# Designing a nanobody against the ribonuclease P protein of Deferribacter

A tryptophan lies on a strand of the ribonuclease P protein component from Deferribacter, offering a broad aromatic ring among hydrophobic, polar and charged neighbours. This patch is our site.

The target sequence is: MKFTFKKYERIRKKKEFEHVFSSGRWLNSKYVDICYAFGQSRKAGFIVSKKISKKAVIRNKVKRKLREIYRLNKHSLPDNLQLIIVAKKGVDKLKYSDLENEIKTLFNYISDKID

The starting nanobody is: QVQLQESGGGLVQAGGSLRLSCAASGSISSINTRTWYRQAPGKQREWVATMLSDGLTFYASSVEGRFTLSRDNAKNTVYLQMNSLKPEDTAVYYCNLWEPPTEYWGQGTQVTVSS

The predicted pose of the binder on its target:
């Protein structure tokens, strides 16, 4: 079992984001929203808009936290799940452990809905 | 517990405009992500646009630049402004929201674009 997050696991192109949005389901939470869909392989993407912060260094720090949390927790999800994590207002001020707990709760919900 | 009501559909000539409304009522805990889908006869449901709870918007490539999402938080209503309509935009338009743990759909509103 590997906890890497390689380039081929990343959703980066507009068409890849659109695929997840068009075929996926949304979960709303306090500091993140998640859209998830099934595909051919495990993939994840992360959106941190300027509405979170106008400072790129802050947005990049949030994105790095989201990638780390995904990387360490992705095996609680099916190996063909593709998801997009969207940061919401206040996430930049949240402790890593609180953000991780919120995301783990959402991952558990997704896993429970999958039969 | 949550009801969605779409309105604003109708018959319009190519190049015309319509504004769809998706009003949410009932036991809503917060402002939620709102998504528009459409389905033409004999075709698969197609994602059109999504507005996240924080107001971020995303559009399918087929409608980007022509369709615009907006909202009135006091009325719990999301609007889809559809400009430069084409015959291929003809479909039943559905509003969707997620109020955890339940997904809600409206009954749809017909949009018909004549050439």
């Amino acid at each position: 079992m590997k906890f890497t997050f390689k380039k081929y696991e990343r959703i980066r192109k507009k068409k890849e984001f659109e695929h997840v949005f068009s075929s996926g389901r949304w979960l709303n939470s306090k500091y993140v929203d998640i859209c998830y869909a099934f595909g051919q392989s495990r993939k994840a993407g992360f959106i941190v808009s300027k509405k979170i912060s106008k400072k790129a260094v802050i947005r990049n720090k949030v994105k790095r936290k989201l990638r780390e949390i995904y990387r360490l927790n992705k095996h609680s999800l099916p190996d063909n799940l593709q998801l997009i994590i969207v940061a919401k207002k206040g996430v930049d001020k949240l402790k890593y452990s609180d953000l991780e707990n919120e995301i783990k709760t959402l991952f558990n919900y997704i896993s429970d809905k999958i039969d | 517990q949550v009801q969605l009501q779409e309105s604003g559909g109708g018959l319009v000539q190519a190049g015309g405009s319509l504004r769809l409304s998706c009003a949410a009522s009932g036991s809503i805990s917060s402002i939620n992500t709102r998504t528009w889908y459409r389905q033409a006869p004999g075709k698969q449901r197609e994602w059109v646009a999504t507005m996240l709870s924080d107001g971020l918007t995303f559009y399918a490539s087929s409608v980007e630049g022509r369709f615009t999402l907006s909202r009135d938080n006091a009325k719990n209503t999301v609007y889809l402004q559809m400009n430069s309509l084409k015959p291929e935009d003809t479909a039943v338009y559905y509003c969707n929201l997620w109020e955890p743990p339940t997904e809600y759909w409206g009954q749809g509103t017909q949009v018909t674009v004549s050439s």

Residues are numbered sequentially along each chain, without an antibody numbering scheme. All structures and outcomes here are computed predictions, untested by experiment.

At the start, binder Thr33, Thr50, Leu52 and Trp98 gather around that tryptophan, the target's Trp26. Binder Phe58 rests on target Phe21 and Ile47, while the nanobody's framework meets a helix. Each trial makes one or more substitutions in the working design, the best binder so far.

## CDR3 and the target's strand

What happens if binder Glu103 goes to Gln? The nanobody is predicted to bind more weakly. Glu103 forms a salt bridge with target Arg25, and with Gln there is no reliable placement of the binder. The two side chains are close in size, so the missing charge is the likely cause. Glu103 stays.

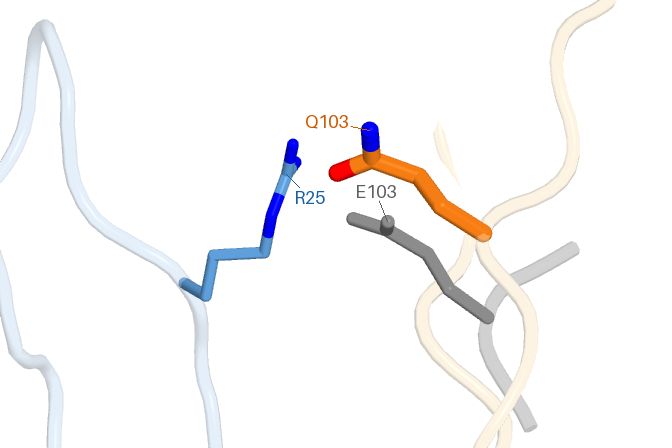
Binder Glu103 to Gln beside target Arg25, with the old side chain gray, the new one orange and the target blue. These views use one predicted model apiece and draw its polar contacts as dashes; the text follows the consensus of the predictions, so the two can differ.

What about Pro100 to Gly, in the same loop? Computed binding goes up sharply, and Gly100 enters the working design. Proline only grazes target Asn28, whereas glycine hydrogen bonds to it, including backbone to backbone. Binder Thr33 loses its own bond to that asparagine, and binder Pro101 settles against target Leu27. Glycine has the backbone NH and the freedom that proline lacks, which may help the loop fit the strand.

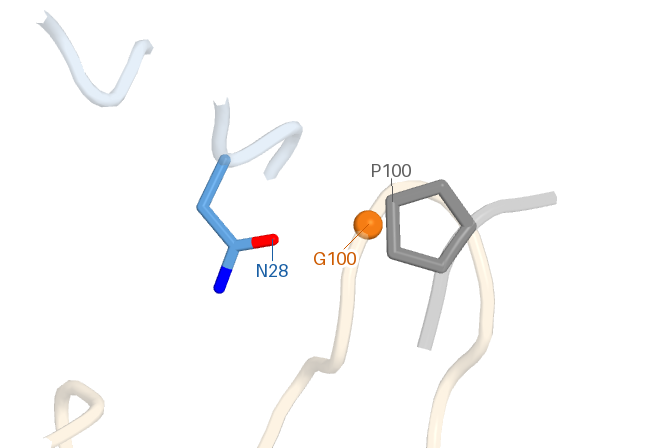
Binder Pro100 to Gly beside target Asn28.

How does its neighbour respond, with Pro101 to Gly? Computed binding is about the same, so Pro101 remains. Its packing against target Leu27 and Tyr109 fades to a light touch, and binder Gly100 loses its bonds to target Asn28. Those bonds, then, may not be the whole reason Gly100 helps.

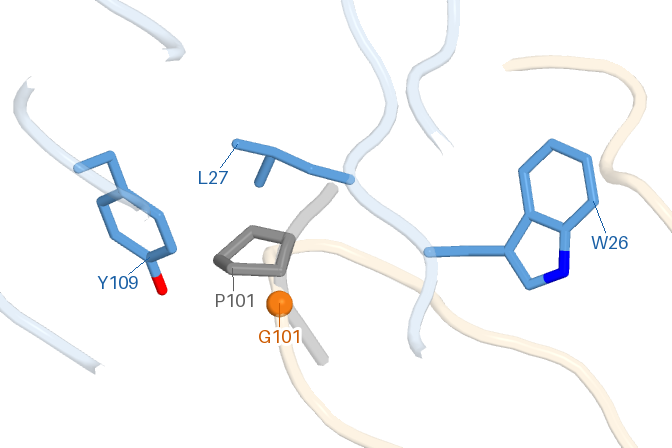
Binder Pro101 to Gly with target Trp26, Leu27 and Tyr109.

## The loops around target Trp26 and Asn28

Suppose we combine Asn32 to Tyr, Thr33 to Pro, Leu52 to Tyr and Gly100 to Tyr? This binder is predicted to bind far more weakly and is set aside. In the working design, Thr33 and Leu52 lie against target Trp26, and Gly100 bonds to target Asn28. The variant has no dependable pose to compare. Crowding by the new rings is plausible, but no single substitution can be blamed.

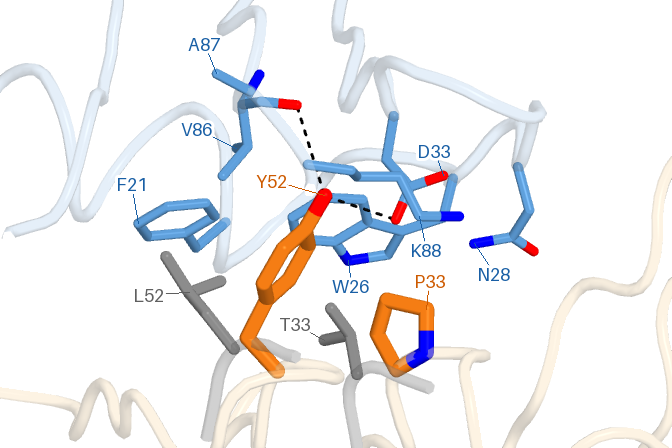
Binder Leu52 to Tyr and Thr33 to Pro, with target residues including Phe21, Trp26, Asn28 and Val86.

What does Glu99 to Gln do? It leaves computed binding essentially unchanged. Glu99 brushes target Asn28, and Gln99 makes a backbone hydrogen bond to it. An added bond evidently need not bring a net gain, and we keep Glu99.

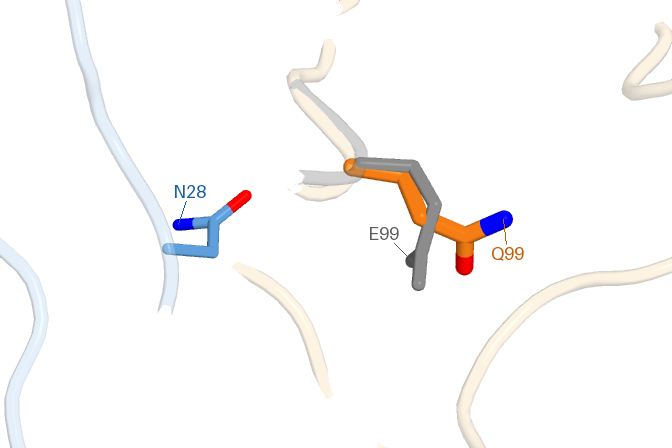
Binder Glu99 to Gln beside target Asn28.

How do Asn32 to His, Gly55 to Tyr, Leu56 to Val and Gly100 to Tyr fare together? Computed binding goes down steeply, and none is kept. Binder Tyr100 leans on target Tyr109 in place of glycine's bonds to target Asn28, while the other new side chains hardly reach the surface. Losing glycine at 100 may contribute, though this trial does not isolate it.

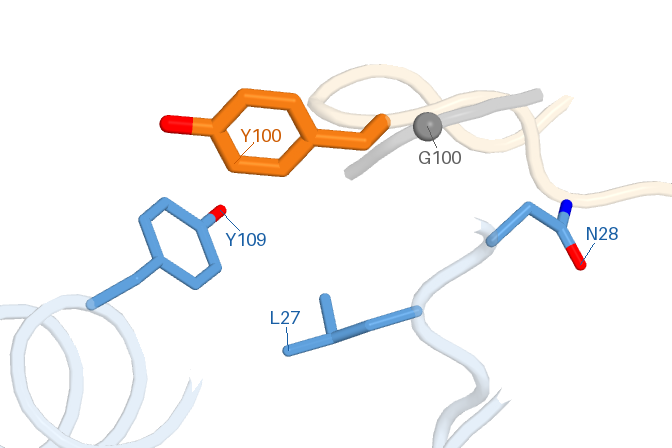
Binder Gly100 to Tyr with target Leu27, Asn28 and Tyr109.

And Trp98 to Gln? The nanobody is predicted to bind more tightly, so Gln98 joins the working design. Tryptophan lies against target Arg25 and Trp26, whereas glutamine hydrogen bonds to the backbone of that Trp26. Exposed backbone on a strand offers polar partners, which may suit a slim amide better than a large ring. Elsewhere, binder Asn32 gains contact with target Asn28, and binder Leu52 leaves target Phe21.

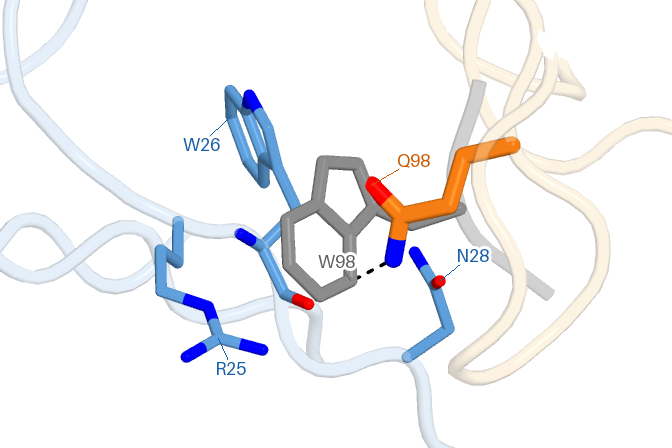
Binder Trp98 to Gln with target Arg25, Trp26 and Asn28.

What follows from Thr33 to Leu, Leu52 to Phe, Phe58 to His and Gly100 to Asn? Computed binding goes down a long way, and the set is dropped. Binder Phe52 adds contact with target Asp33, and binder Asn100 meets target Leu27 and Asn28. At binder position 58, however, histidine keeps target Ile47 while losing Phe21 and Trp26. The lost aromatic packing could matter, as could the added bulk elsewhere.

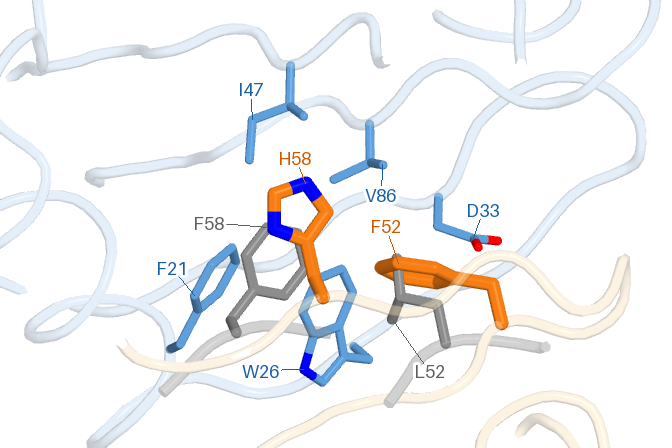
Binder Leu52 to Phe and Phe58 to His with target Phe21, Trp26, Asp33, Ile47 and Val86.

Where do Asn32 to His, Gln98 to Trp, Gly100 to Pro and Thr102 to Ser take us? The result is predicted to bind much more weakly, so the working design stands. Binder Trp98 exchanges the bond to target Trp26 for contact with target Arg25, and binder Pro100 rests on target Tyr109. The set undoes both earlier gains, which probably accounts for much of the loss.

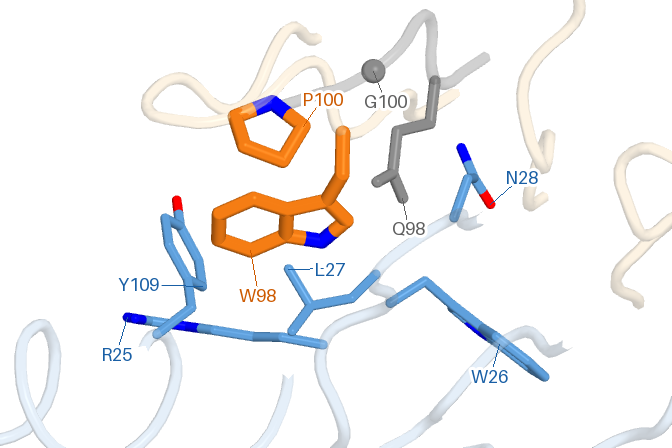
Binder Gln98 to Trp and Gly100 to Pro, with target Arg25 through Asn28 and Tyr109.

What of Ile31 to Leu, Asn32 to Trp, Arg34 to Leu and Asp54 to Ser? Computed binding goes up, and all four pass into the working design. Binder Leu31 reaches target Asn28 and Ser29, where isoleucine has no lasting contact, and binder Thr33 regains its hydrogen bond to that asparagine. Binder Leu52 shifts from target Val86 to Asp33. The new Trp32 and Ser54 only skim the target, and Leu34 makes no steady contact. A better seated CDR1 is a reasonable reading, but the credit belongs to the group.

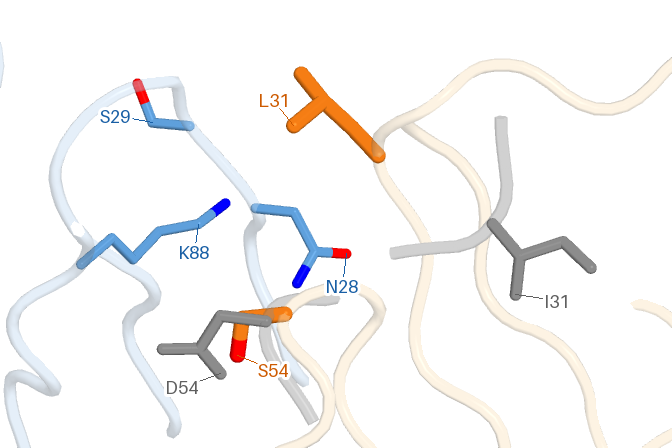
Binder Ile31 to Leu and Asp54 to Ser with target Asn28, Ser29 and Lys88, the old binder laid onto the new pose.

## CDR2 and the hydrophobic patch

What does Leu52 to Phe do alone? Computed binding goes down sharply, and leucine stays. Leu52 fits against target Trp26 and Asp33, but with phenylalanine the binder cannot be placed with confidence. The space may be too tight for a rigid ring, which would also fit the earlier sets carrying Tyr or Phe here.

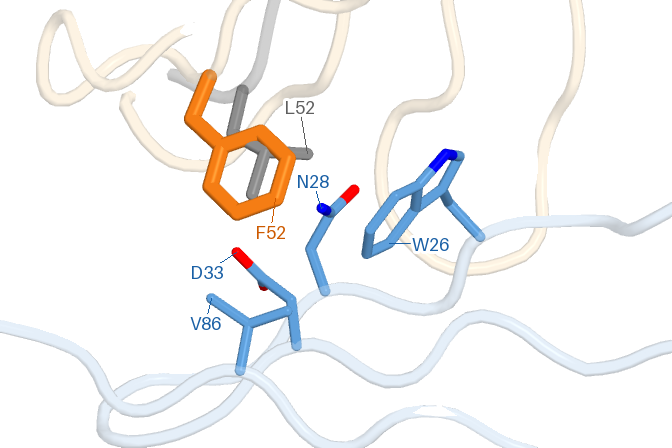
Binder Leu52 to Phe with target Trp26, Asn28, Asp33 and Val86.

And if Leu52 goes to Ala? The nanobody is predicted to bind about as tightly as before, and Leu52 is retained. Alanine still meets target Trp26 but gives up target Asp33, which now hydrogen bonds with binder Ser53. This position seems to tolerate a smaller side chain, perhaps because its neighbour compensates.

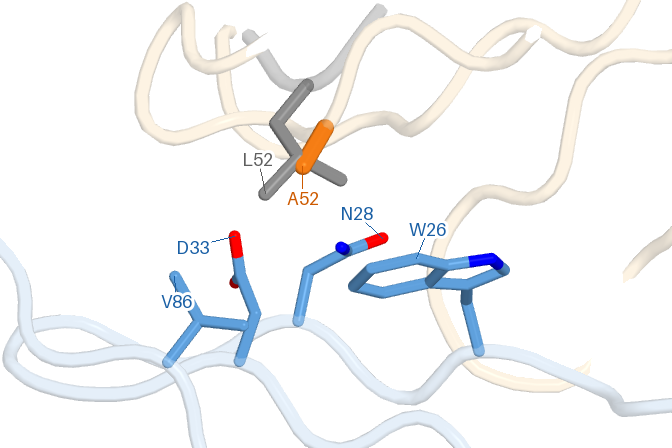
Binder Leu52 to Ala with target Trp26, Asn28, Asp33 and Val86.

How about Phe58 to Ile? This variant is predicted to bind more weakly and is not kept. Phenylalanine spans target Phe21, Trp26 and Ile47, and the replacement loses Ile47. Being hydrophobic appears insufficient without the ring's reach.

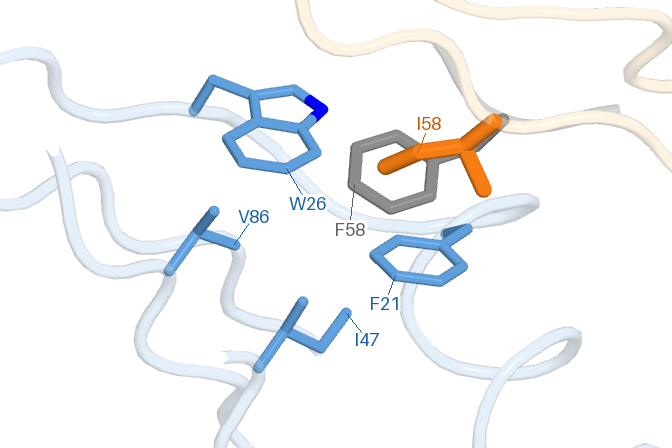
Binder Phe58 to Ile with target Phe21, Trp26, Ile47 and Val86.

What if Trp32 to His, Thr33 to Leu, Ser54 to Tyr and Phe58 to Tyr arrive together? Computed binding goes down by a wide margin, leaving the working design as it is. Binder Tyr54 lies along target Lys51 and Lys88, with a backbone hydrogen bond to the former. Yet binder Leu33 lacks threonine's hydroxyl and loses the bond to target Asn28, binder Tyr58 loses target Trp26, and binder Leu31 loses its packing. Any of these losses might outweigh the gains.

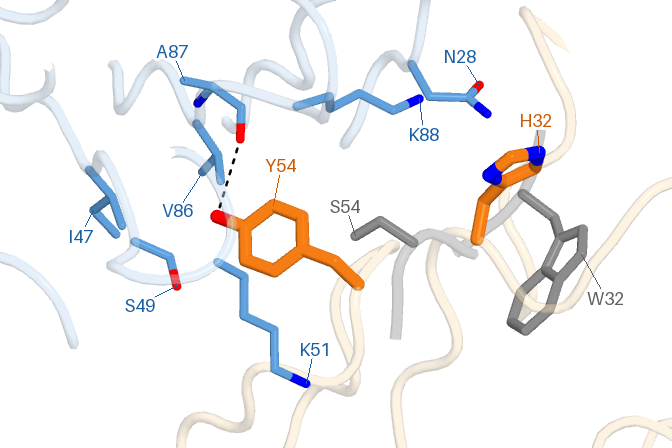
Binder Ser54 to Tyr and Trp32 to His, with target residues including Asn28, Lys51 and Lys88.

What comes of Phe58 to Arg? Computed binding goes down, so Phe58 stays. Arginine holds on to target Phe21 but loses Trp26 and Ile47. It has length, but its charged tip is probably a poor match for this nonpolar patch.

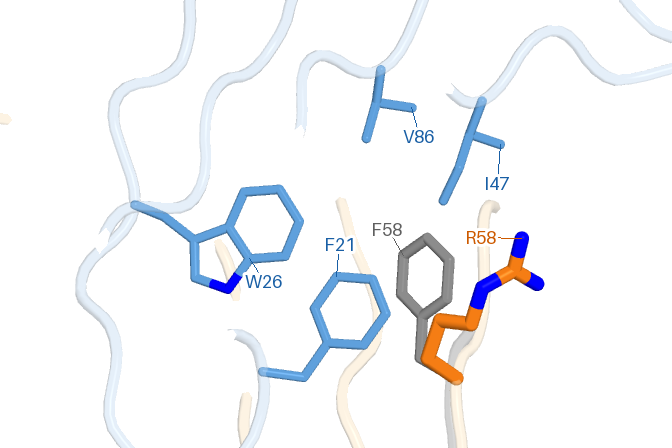
Binder Phe58 to Arg with target Phe21, Trp26, Ile47 and Val86.

And Phe58 to Val? The binder is again predicted to bind more weakly, and phenylalanine remains. Of the ring's partners, valine reaches only target Phe21. Binder Leu56 gains contact with target Val86, as it does in the arginine trial, apparently without making up the difference. No replacement at 58 covers the whole patch.

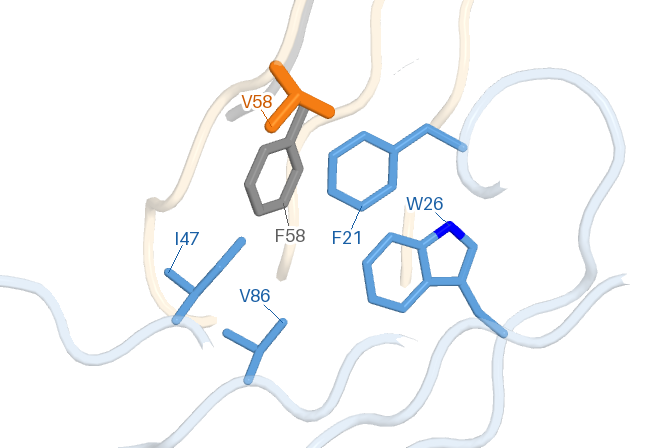
Binder Phe58 to Val with target Phe21, Trp26, Ile47 and Val86.

## The polar borders of the site

How does Gln98 to Trp behave in the present working design? Computed binding goes down, and Gln98 is kept. The hydrogen bond to the backbone of target Trp26 gives way to packing on target Arg25 and Trp26, while binder Thr50 and Phe58 both lose contact with that tryptophan. The preference for glutamine now holds in both directions, and the larger ring may disturb other contacts.

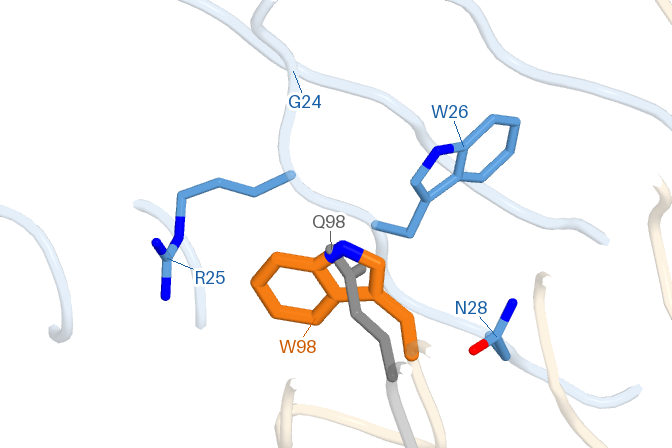
Binder Gln98 to Trp with target Gly24, Arg25, Trp26 and Asn28.

What happens with Ser54 to Arg? The nanobody is predicted to bind more weakly, so serine stays. Ser54 lightly touches target Lys51 and Lys88, and arginine grazes only Lys51. Such faint contacts explain little, although a positive charge near these lysines could be repelled.

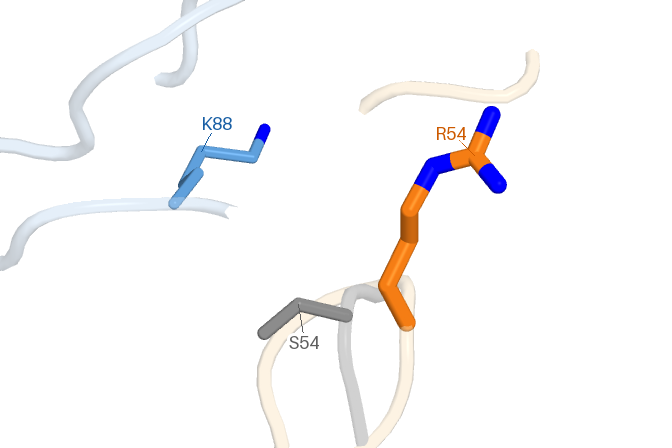
Binder Ser54 to Arg beside target Lys88.

What do Leu31 to Tyr, Leu52 to Arg, Ser54 to Lys and Leu56 to Met do together? Computed binding goes down greatly, and none is adopted. Binder Arg52 turns leucine's contact with target Asp33 into a salt bridge, and binder Met56 settles on target Val86. Meanwhile binder Tyr31 misses target Ser29, binder Thr33 loses its bond to target Asn28, and binder Thr50 leaves target Trp26. Bulk at 52 and positive charge at 54 are both suspects, but this trial cannot separate them.

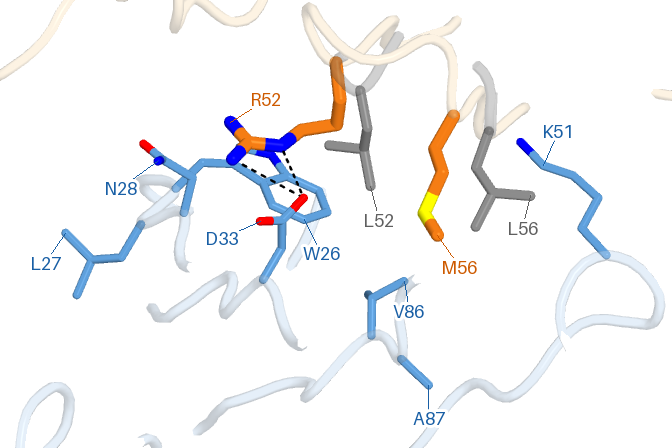
Binder Leu52 to Arg and Leu56 to Met, with target residues including Trp26, Asp33 and Val86.

## The whole interface

The best design overall carries Ile31 to Leu, Asn32 to Trp, Arg34 to Leu, Asp54 to Ser, Trp98 to Gln and Pro100 to Gly. It is predicted to bind far more tightly than the starting nanobody, and its interface is modelled with confidence.

Its sequence is: QVQLQESGGGLVQAGGSLRLSCAASGSISSLWTLTWYRQAPGKQREWVATMLSSGLTFYASSVEGRFTLSRDNAKNTVYLQMNSLKPEDTAVYYCNLQEGPTEYWGQGTQVTVSS

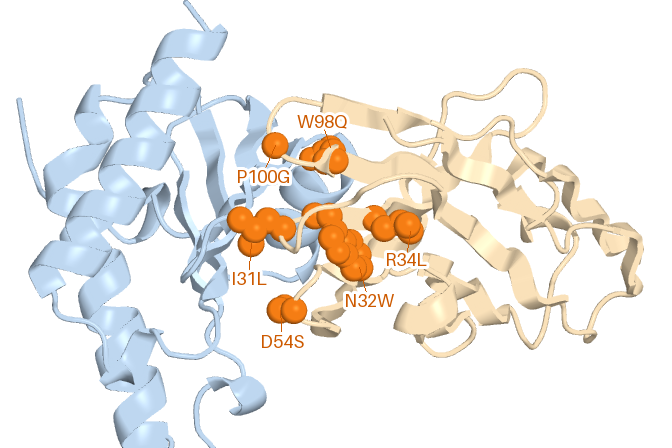
The final complex, with the target pale blue, the binder pale orange and the side chains that differ from the start as orange spheres.

So what does this target want? The predictions favor close packing around its Trp26, supplied by binder Thr33, Thr50, Leu52 and Phe58. Binder position 58 does best with phenylalanine, which also reaches target Phe21 and Ile47, while 52 accepts leucine or the smaller alanine. In CDR1, Thr33 bonds to target Asn28 and binder Leu31 rests beside it, though neither is tested alone.

In CDR3, the predictions favor an amide at 98 that bonds to the target's backbone, glycine at 100, and a negative charge at 103 facing target Arg25. The framework also contributes contacts that no trial probes: binder Trp47 lies on the target's helix, binder Ser61 bonds to target Glu18, and binder Glu64 pairs with target Lys14.

The predictions argue against an aromatic ring at binder position 52, arginine at 54, aliphatic or positively charged replacements at 58, tryptophan at 98, proline at 100 and loss of the charge at 103.